# Nanobody substitutions at the interface with FlbT

The target is the probable flagellum biosynthesis repressor protein FlbT from *Rhodopseudomonas palustris*.

Target sequence: MPLRVELKPFERIVIGQSVITNSDTRTTFLIDGDAPILREKDILTAETANTPVKRIYLCVQMMYLQNDIPAYQDLYLGFIKELIEAVPSFRETIEATSNHILSGNLYKALRELRPLIKREEELLSR

Starting nanobody, numbered sequentially along the chain: QVQLVESGGGLVQAGGSLRLSCAASGFTIPFYNAAWYRQAPGKQRELVAAIYLLVGTEYADFVKGRFTISRGNAKNTVYLQMNSLSVEDTAVYYCATSSLGNWEDGIKYWGQGTQVTVSS

This is the structural model for those sequences.
Amino acid sequence: MPLRVELKPFERIVIGQSVITNSDTRTTFLIDGDAPILREKDILTAETANTPVKRIYLCVQMMYLQNDIPAYQDLYLGFIKELIEAVPSFRETIEATSNHILSGNLYKALRELRPLIKREEELLSR
Amino acid sequence: QVQLVESGGGLVQAGGSLRLSCAASGFTIPFYNAAWYRQAPGKQRELVAAIYLLVGTEYADFVKGRFTISRGNAKNTVYLQMNSLSVEDTAVYYCATSSLGNWEDGIKYWGQGTQVTVSS
């Protein structure tokens, strides 16, 4: 079943190896295929990934978008080691994320990390 | 505190090879698009090669398959392998980066450059 996408004016989306920017009006379309897809709200950049969990997210994001786990695996392992040493209570979620990566389900790994970003924000706001 | 440092330049005979490295401090270079530019005396700075996060690599026409840009993500470094060098490749070579989410802007950071001199 194709994926239905609705973009706001000027909203960006990554599909496969392409970045698409919507025009000045709302647009709806269907996507049928296996390419990785991330909406602008789900994309981090080097500048916006300004916390440890966000940097881990960015590693997995690049694994997903490039379909290349080995290219970012050592960086990922280093970041999760540092995070768990600083915040041991995050270990369970990081282990779940890592298991998704090992099974090749990179989109699920990204979804696992989203609540962890929220938990991290709560810790940093105190 | 963000810094790009090029190395691996030097003097080489025509037909020889050099490998340039661009090491980053203060940021994680695997999260950026990266490129090599060069500037010979009296000429404008020109693109040599780029490696993008999403769309692969790009090479200037004058490269003619002789150079390869690559990433060393574990070493936080970008490389330019330069083979079959000729005197016309003599220039200062600069590393440059830009971010994924900066779709309207050009190069964000430049290194200070490394001299490559090719003798006949």

All structures and effects on binding described here are computed predictions, not measurements.

## CDR1 and CDR2 contacts

Mutant 1 (I29V, P30L, E104D): no predicted change in binding. In CDR1, Leu30 keeps the backbone hydrogen bond and packing that proline makes with target Tyr72, but loses target Leu75. Binder positions 29 and 104 make no lasting contact before or after. CDR2 gains packing with target Ser18 and Val19, which may offset its lost contacts with Leu65 and Gln66. The starting design remains the parent.

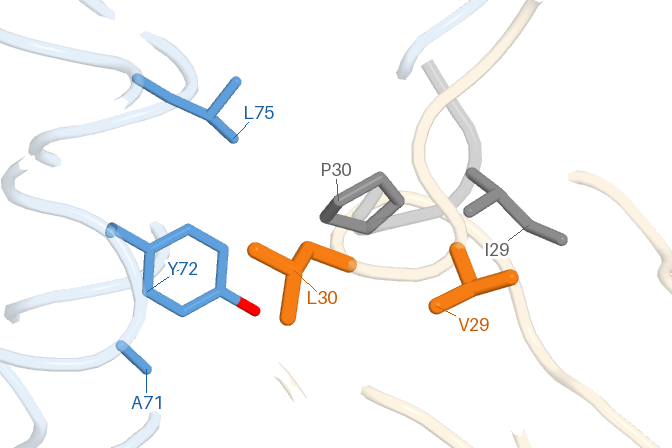
P30L and I29V near target Ala71, Tyr72 and Leu75, with old side chains in gray, new ones in orange and target residues in blue. The close-ups each come from a single predicted structure, whose polar contacts are dashed; the text goes by what most predictions agree on, which may be fewer bonds.

With L54I, V55S and I107F, mutant 2's engagement with the target likely fades sharply. In the parent, CDR2 Leu54 lies against target Val14, Gln17 and Leu65, and its backbone hydrogen-bonds to Gln17. Binder Val55 only grazes Gln17, and Ile107 in CDR3 has no regular partner. The mutant cannot be placed reliably on FlbT, and no single substitution can be blamed.

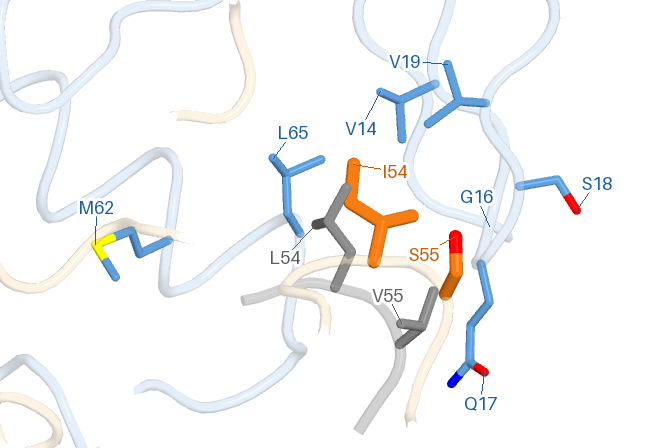
L54I and V55S beside target Val14, Gly16 to Val19, Met62 and Leu65.

Mutant 3, carrying P30R, L54V and L100I, is modelled as a severely compromised binder. It alters both the CDR1 contact with target Tyr72 and Leu75 and the CDR2 contact with target Val14, Gln17 and Leu65. The third site, CDR3 Leu100, only brushes target Ile43 to Thr45 and Gln61 in the parent. The resulting complex is too uncertain for new contacts to be assigned.

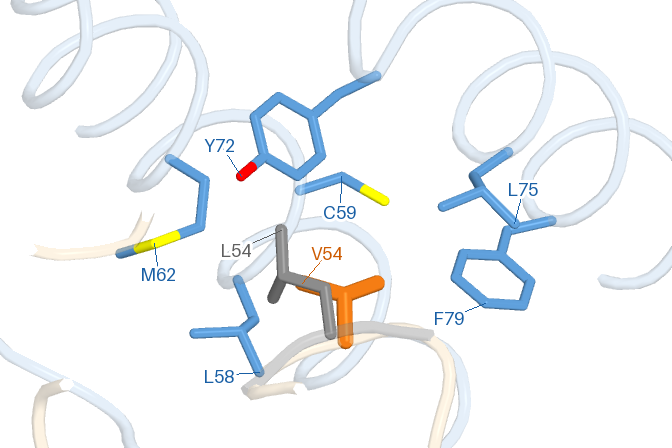
L54V, with the parent overlaid on the mutant's pose, near target Leu58, Cys59, Met62, Tyr72, Leu75 and Phe79.

Mutant 4 (L54I, T57I, I107F) should bind less tightly than the parent. Binder Ile54 retains leucine's packing partners and adds target Val19, but loses the backbone hydrogen bond to Gln17. Binder positions 57 and 107 remain without stable contacts. CDR1 also rearranges, gaining target Arg55 while losing its backbone bond to Tyr72. The extra packing may not compensate for the lost hydrogen bonds.

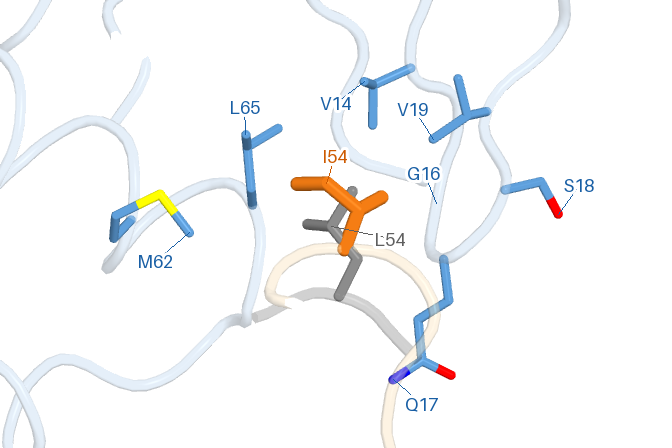
L54I among target Val14, Gln17, Val19, Met62 and Leu65.

Mutant 5, P30R alone: a far worse predicted binder. The parent's compact Pro30 rests against target Tyr72 and Leu75, whereas the arginine mutant has no well-defined binding mode. Replacing a rigid ring with a long, charged side chain may unsettle CDR1 in this particular sequence background.

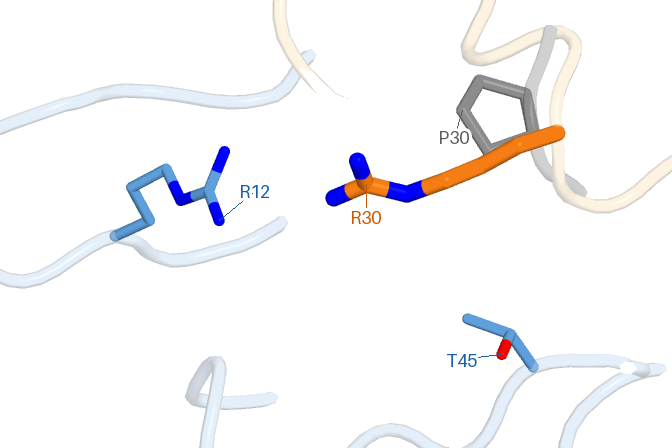
P30R, with the parent superposed on the mutant's pose, alongside target Arg12 and Thr45.

When T28H, L53Q and W103T are combined in mutant 6, engagement likely weakens greatly. Each replaces a contact residue: binder Thr28 meets target Leu75, binder Leu53 meets target Met62 and Gln66, and binder Trp103 covers target Arg12 and Val19. No dependable complex emerges. Exchanging leucine and tryptophan for polar residues plausibly removes useful hydrophobic surface, although the individual effects are unresolved.

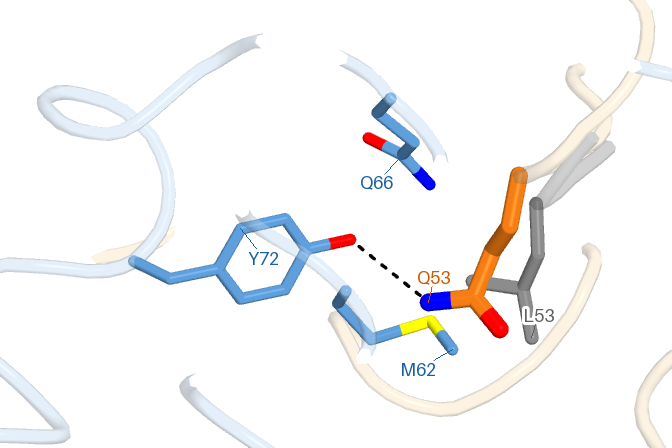
L53Q beside target Met62, Gln66 and Tyr72.

Mutant 7, L54H, behaves in the prediction as a much poorer binder. Leucine's contacts with target Val14, Gln17 and Leu65 give way to an uncertain placement of the whole nanobody. Histidine's polar, flat ring probably suits this largely aliphatic patch poorly. The parent is still the starting design.

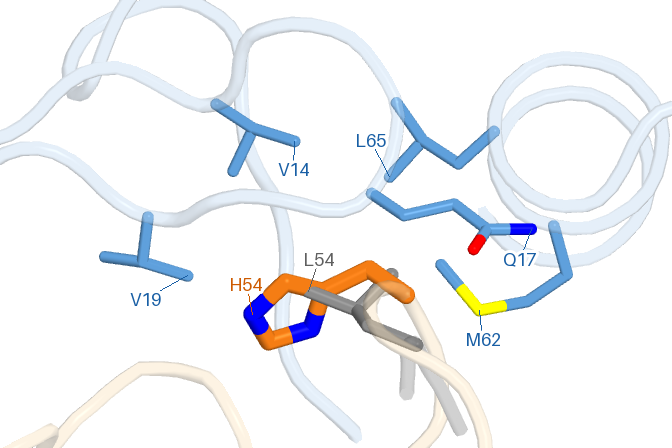
L54H with target Val14, Gln17, Val19, Met62 and Leu65.

Mutant 8 (T28D, P30R, L54V) should bind more tightly than the parent, and replaces it. Binder Arg30 preserves proline's contacts with target Tyr72 and Leu75, and adds a hydrogen bond to the Ala71 backbone and a salt bridge with Asp74. Binder Asp28 only skims target Leu75, and the shorter Val54 keeps just its packing with target Gln17. Elsewhere, binder Val55, Leu100 and Lys108 gain contact with target Ser18, Met62 and Glu47, respectively.

P30R is strongly unfavorable in mutants 3 and 5, so its effect appears to depend on context. Mutant 3 also has L54V, but carries L100I and lacks T28D. The nearby negative charge of Asp28 may help accommodate arginine at this stage, though no mutant isolates that effect.

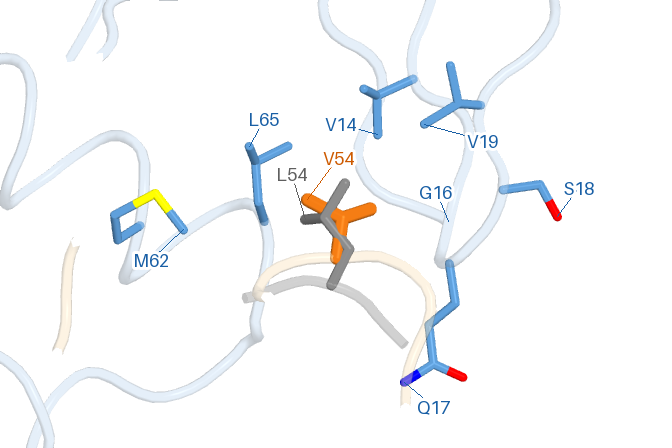
L54V beside target Val14, Gly16 to Val19, Met62 and Leu65.

## CDR3 and the interface periphery

Mutant 9 (Y52R, V55S, E104D): a slightly better predicted binder, and the new parent. CDR3 Asp104 forms a salt bridge with target Arg12, where glutamate has no persistent partner. In CDR2, position 52 stays out of steady contact, and Ser55 trades valine's packing against target Ser18 for a glancing approach to Gln17. Binder Val54 gains target Val14 and Val19, while binder Ser99 loses its hydrogen bond to target Glu47. The small gain cannot be assigned to the salt bridge alone, and E104D forms no such bridge in mutant 1.

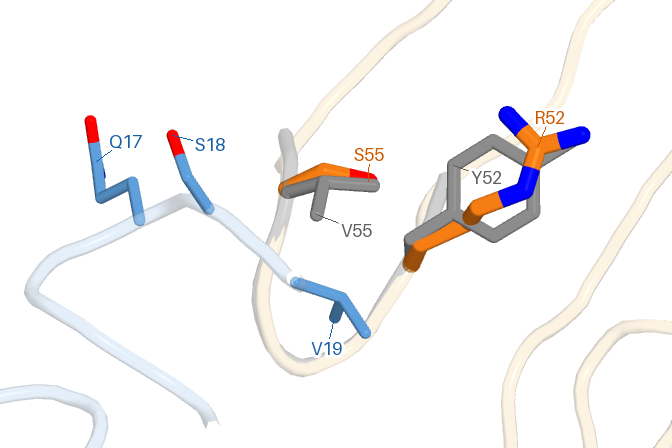
V55S and Y52R near target Gln17, Ser18 and Val19.

With I107F alone, mutant 10's engagement likely intensifies, and the substitution is carried forward. Neither side chain at this CDR3 position contacts FlbT consistently, but binder Trp103 now also reaches target Val14. The aromatic ring may therefore act indirectly, by shaping the loop. I107F also occurs in the unfavorable mutants 2 and 4, where the accompanying substitutions or the different parent may mask its benefit.

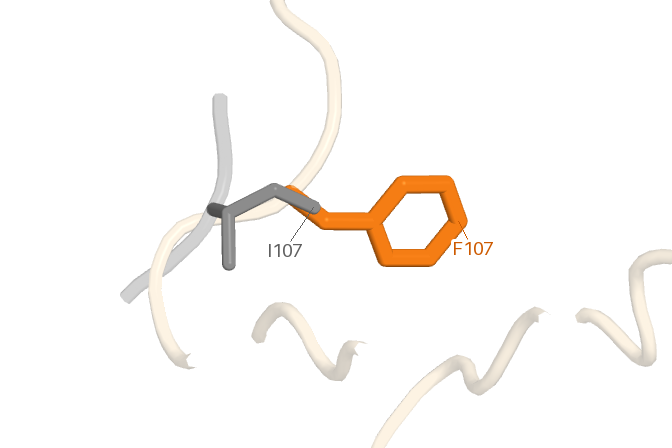
I107F, with no target residue close enough to be drawn.

Mutant 11, combining A34M, N102D and D105G, is modelled as an improved binder and becomes the parent. Position 34 in CDR1 and positions 102 and 105 in CDR3 lack lasting target contacts both before and after substitution. The contacts do not explain this gain.

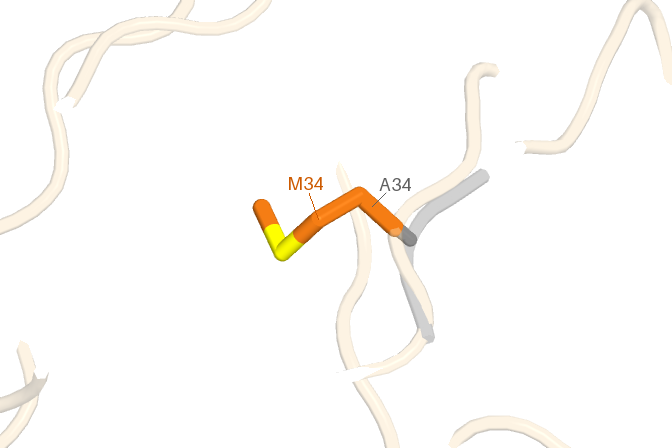
A34M, with no target residue near enough to appear.

## The hydrophobic patches and their edges

Mutant 12 (D28T, V54I, F107Y) should bind about as well as the parent, which is retained. Binder Ile54 keeps valine's contacts with target Val14 and Gln17 to Val19, and extends to Leu65. Binder position 28 still only grazes target Leu75, and Tyr107, like phenylalanine, has no stable partner. Unless the effects cancel, this background tolerates isoleucine at 54 and either aromatic residue at 107, and does not need Asp28 to support Arg30.

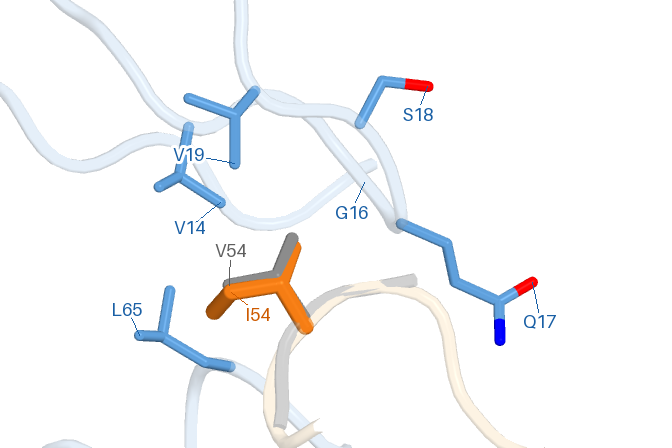
V54I among target Val14, Gly16 to Val19 and Leu65.

Mutant 13, F31I: a worse predicted binder, which is not kept. CDR1 Phe31 fills a hydrophobic site formed by target helix residues Leu58, Cys59, Met62, Tyr72 and Leu75. Isoleucine reaches only target Leu58 and Ala46, and neighboring binder Tyr32 loses its packing with target Glu47. The salt bridge from binder Asp104 to target Arg12, absent in this parent, returns without making up the difference. The site appears to need the breadth of the ring as well as its hydrophobicity.

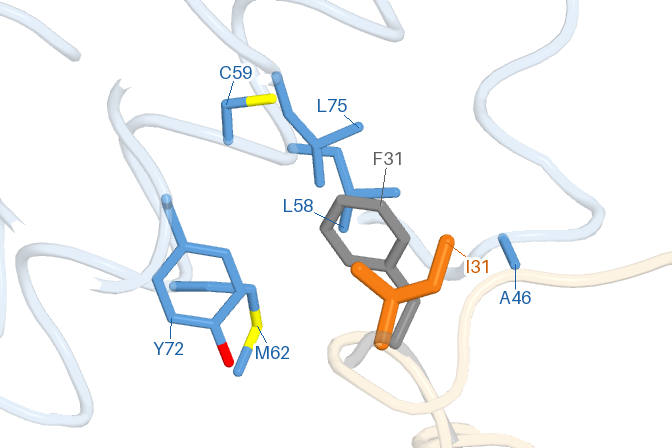
F31I with target Ala46, Leu58, Cys59, Met62, Tyr72 and Leu75.

With F31L, S99K and W103V, mutant 14's engagement likely falls away steeply, and the parent stands. Besides losing the Phe31 ring, the binder loses Ser99, which hydrogen-bonds to target Glu47 in this parent. It also loses Trp103, which spans target Arg12, Val14, Val19 and Ile43 and hydrogen-bonds to Glu40. The mutant has no trustworthy placement. Shrinking both aromatic side chains is a plausible cause, but the lysine's contribution cannot be separated.

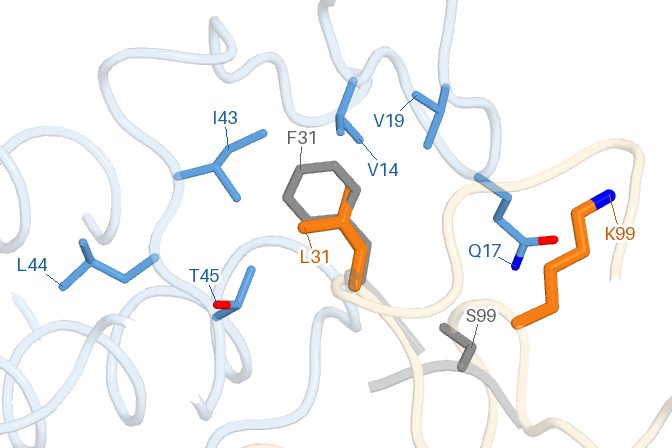
F31L and S99K, with the parent overlaid on the mutant's pose, near target Val14, Gln17, Val19 and Ile43 to Thr45.

## The complete interface

The best design is mutant 11, which is predicted to bind far better than the starting nanobody and has a confidently modelled interface. It carries T28D, P30R, A34M, Y52R, L54V, V55S, N102D, E104D, D105G and I107F.

Final sequence: QVQLVESGGGLVQAGGSLRLSCAASGFDIRFYNMAWYRQAPGKQRELVAAIRLVSGTEYADFVKGRFTISRGNAKNTVYLQMNSLSVEDTAVYYCATSSLGDWDGGFKYWGQGTQVTVSS

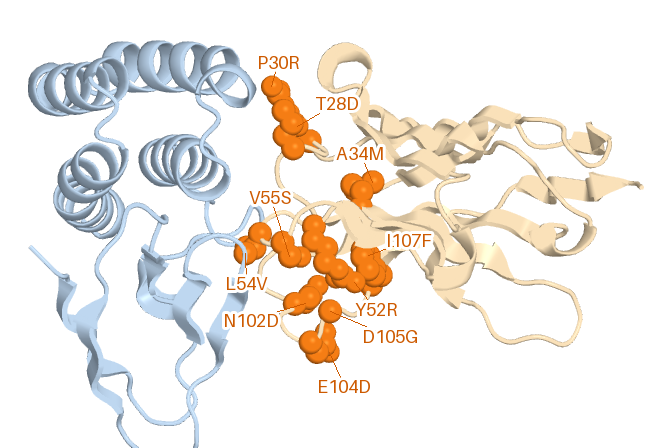
The whole final complex, with FlbT in pale blue, the nanobody in pale orange and side chains that differ from the start as orange spheres.

Against the target's helices, the predictions favor a broad aromatic side chain, Phe31, in the site around target Leu58, Met62 and Tyr72. Binder position 30 supplies a backbone hydrogen bond to Tyr72, with arginine favored only in a suitable background. Binder Leu53 adds hydrophobic contact with target Met62 and a backbone bond to Gln66.

At target Val14, Gln17 and Val19, the predictions favor an aliphatic residue at binder position 54, with the choice among leucine, valine and isoleucine depending on context. Binder Trp103 covers the adjoining surface and hydrogen-bonds to target Glu40, while the polar Tyr32 and Ser99 pair with target Glu47. An aromatic residue at binder position 107 appears to help without direct contact.

The predictions disfavor histidine at 54, a smaller aliphatic residue at 31, and arginine at 30 introduced alone into the starting sequence. Replacing Trp103 with a small side chain also looks risky, although that evidence comes only from combined substitutions.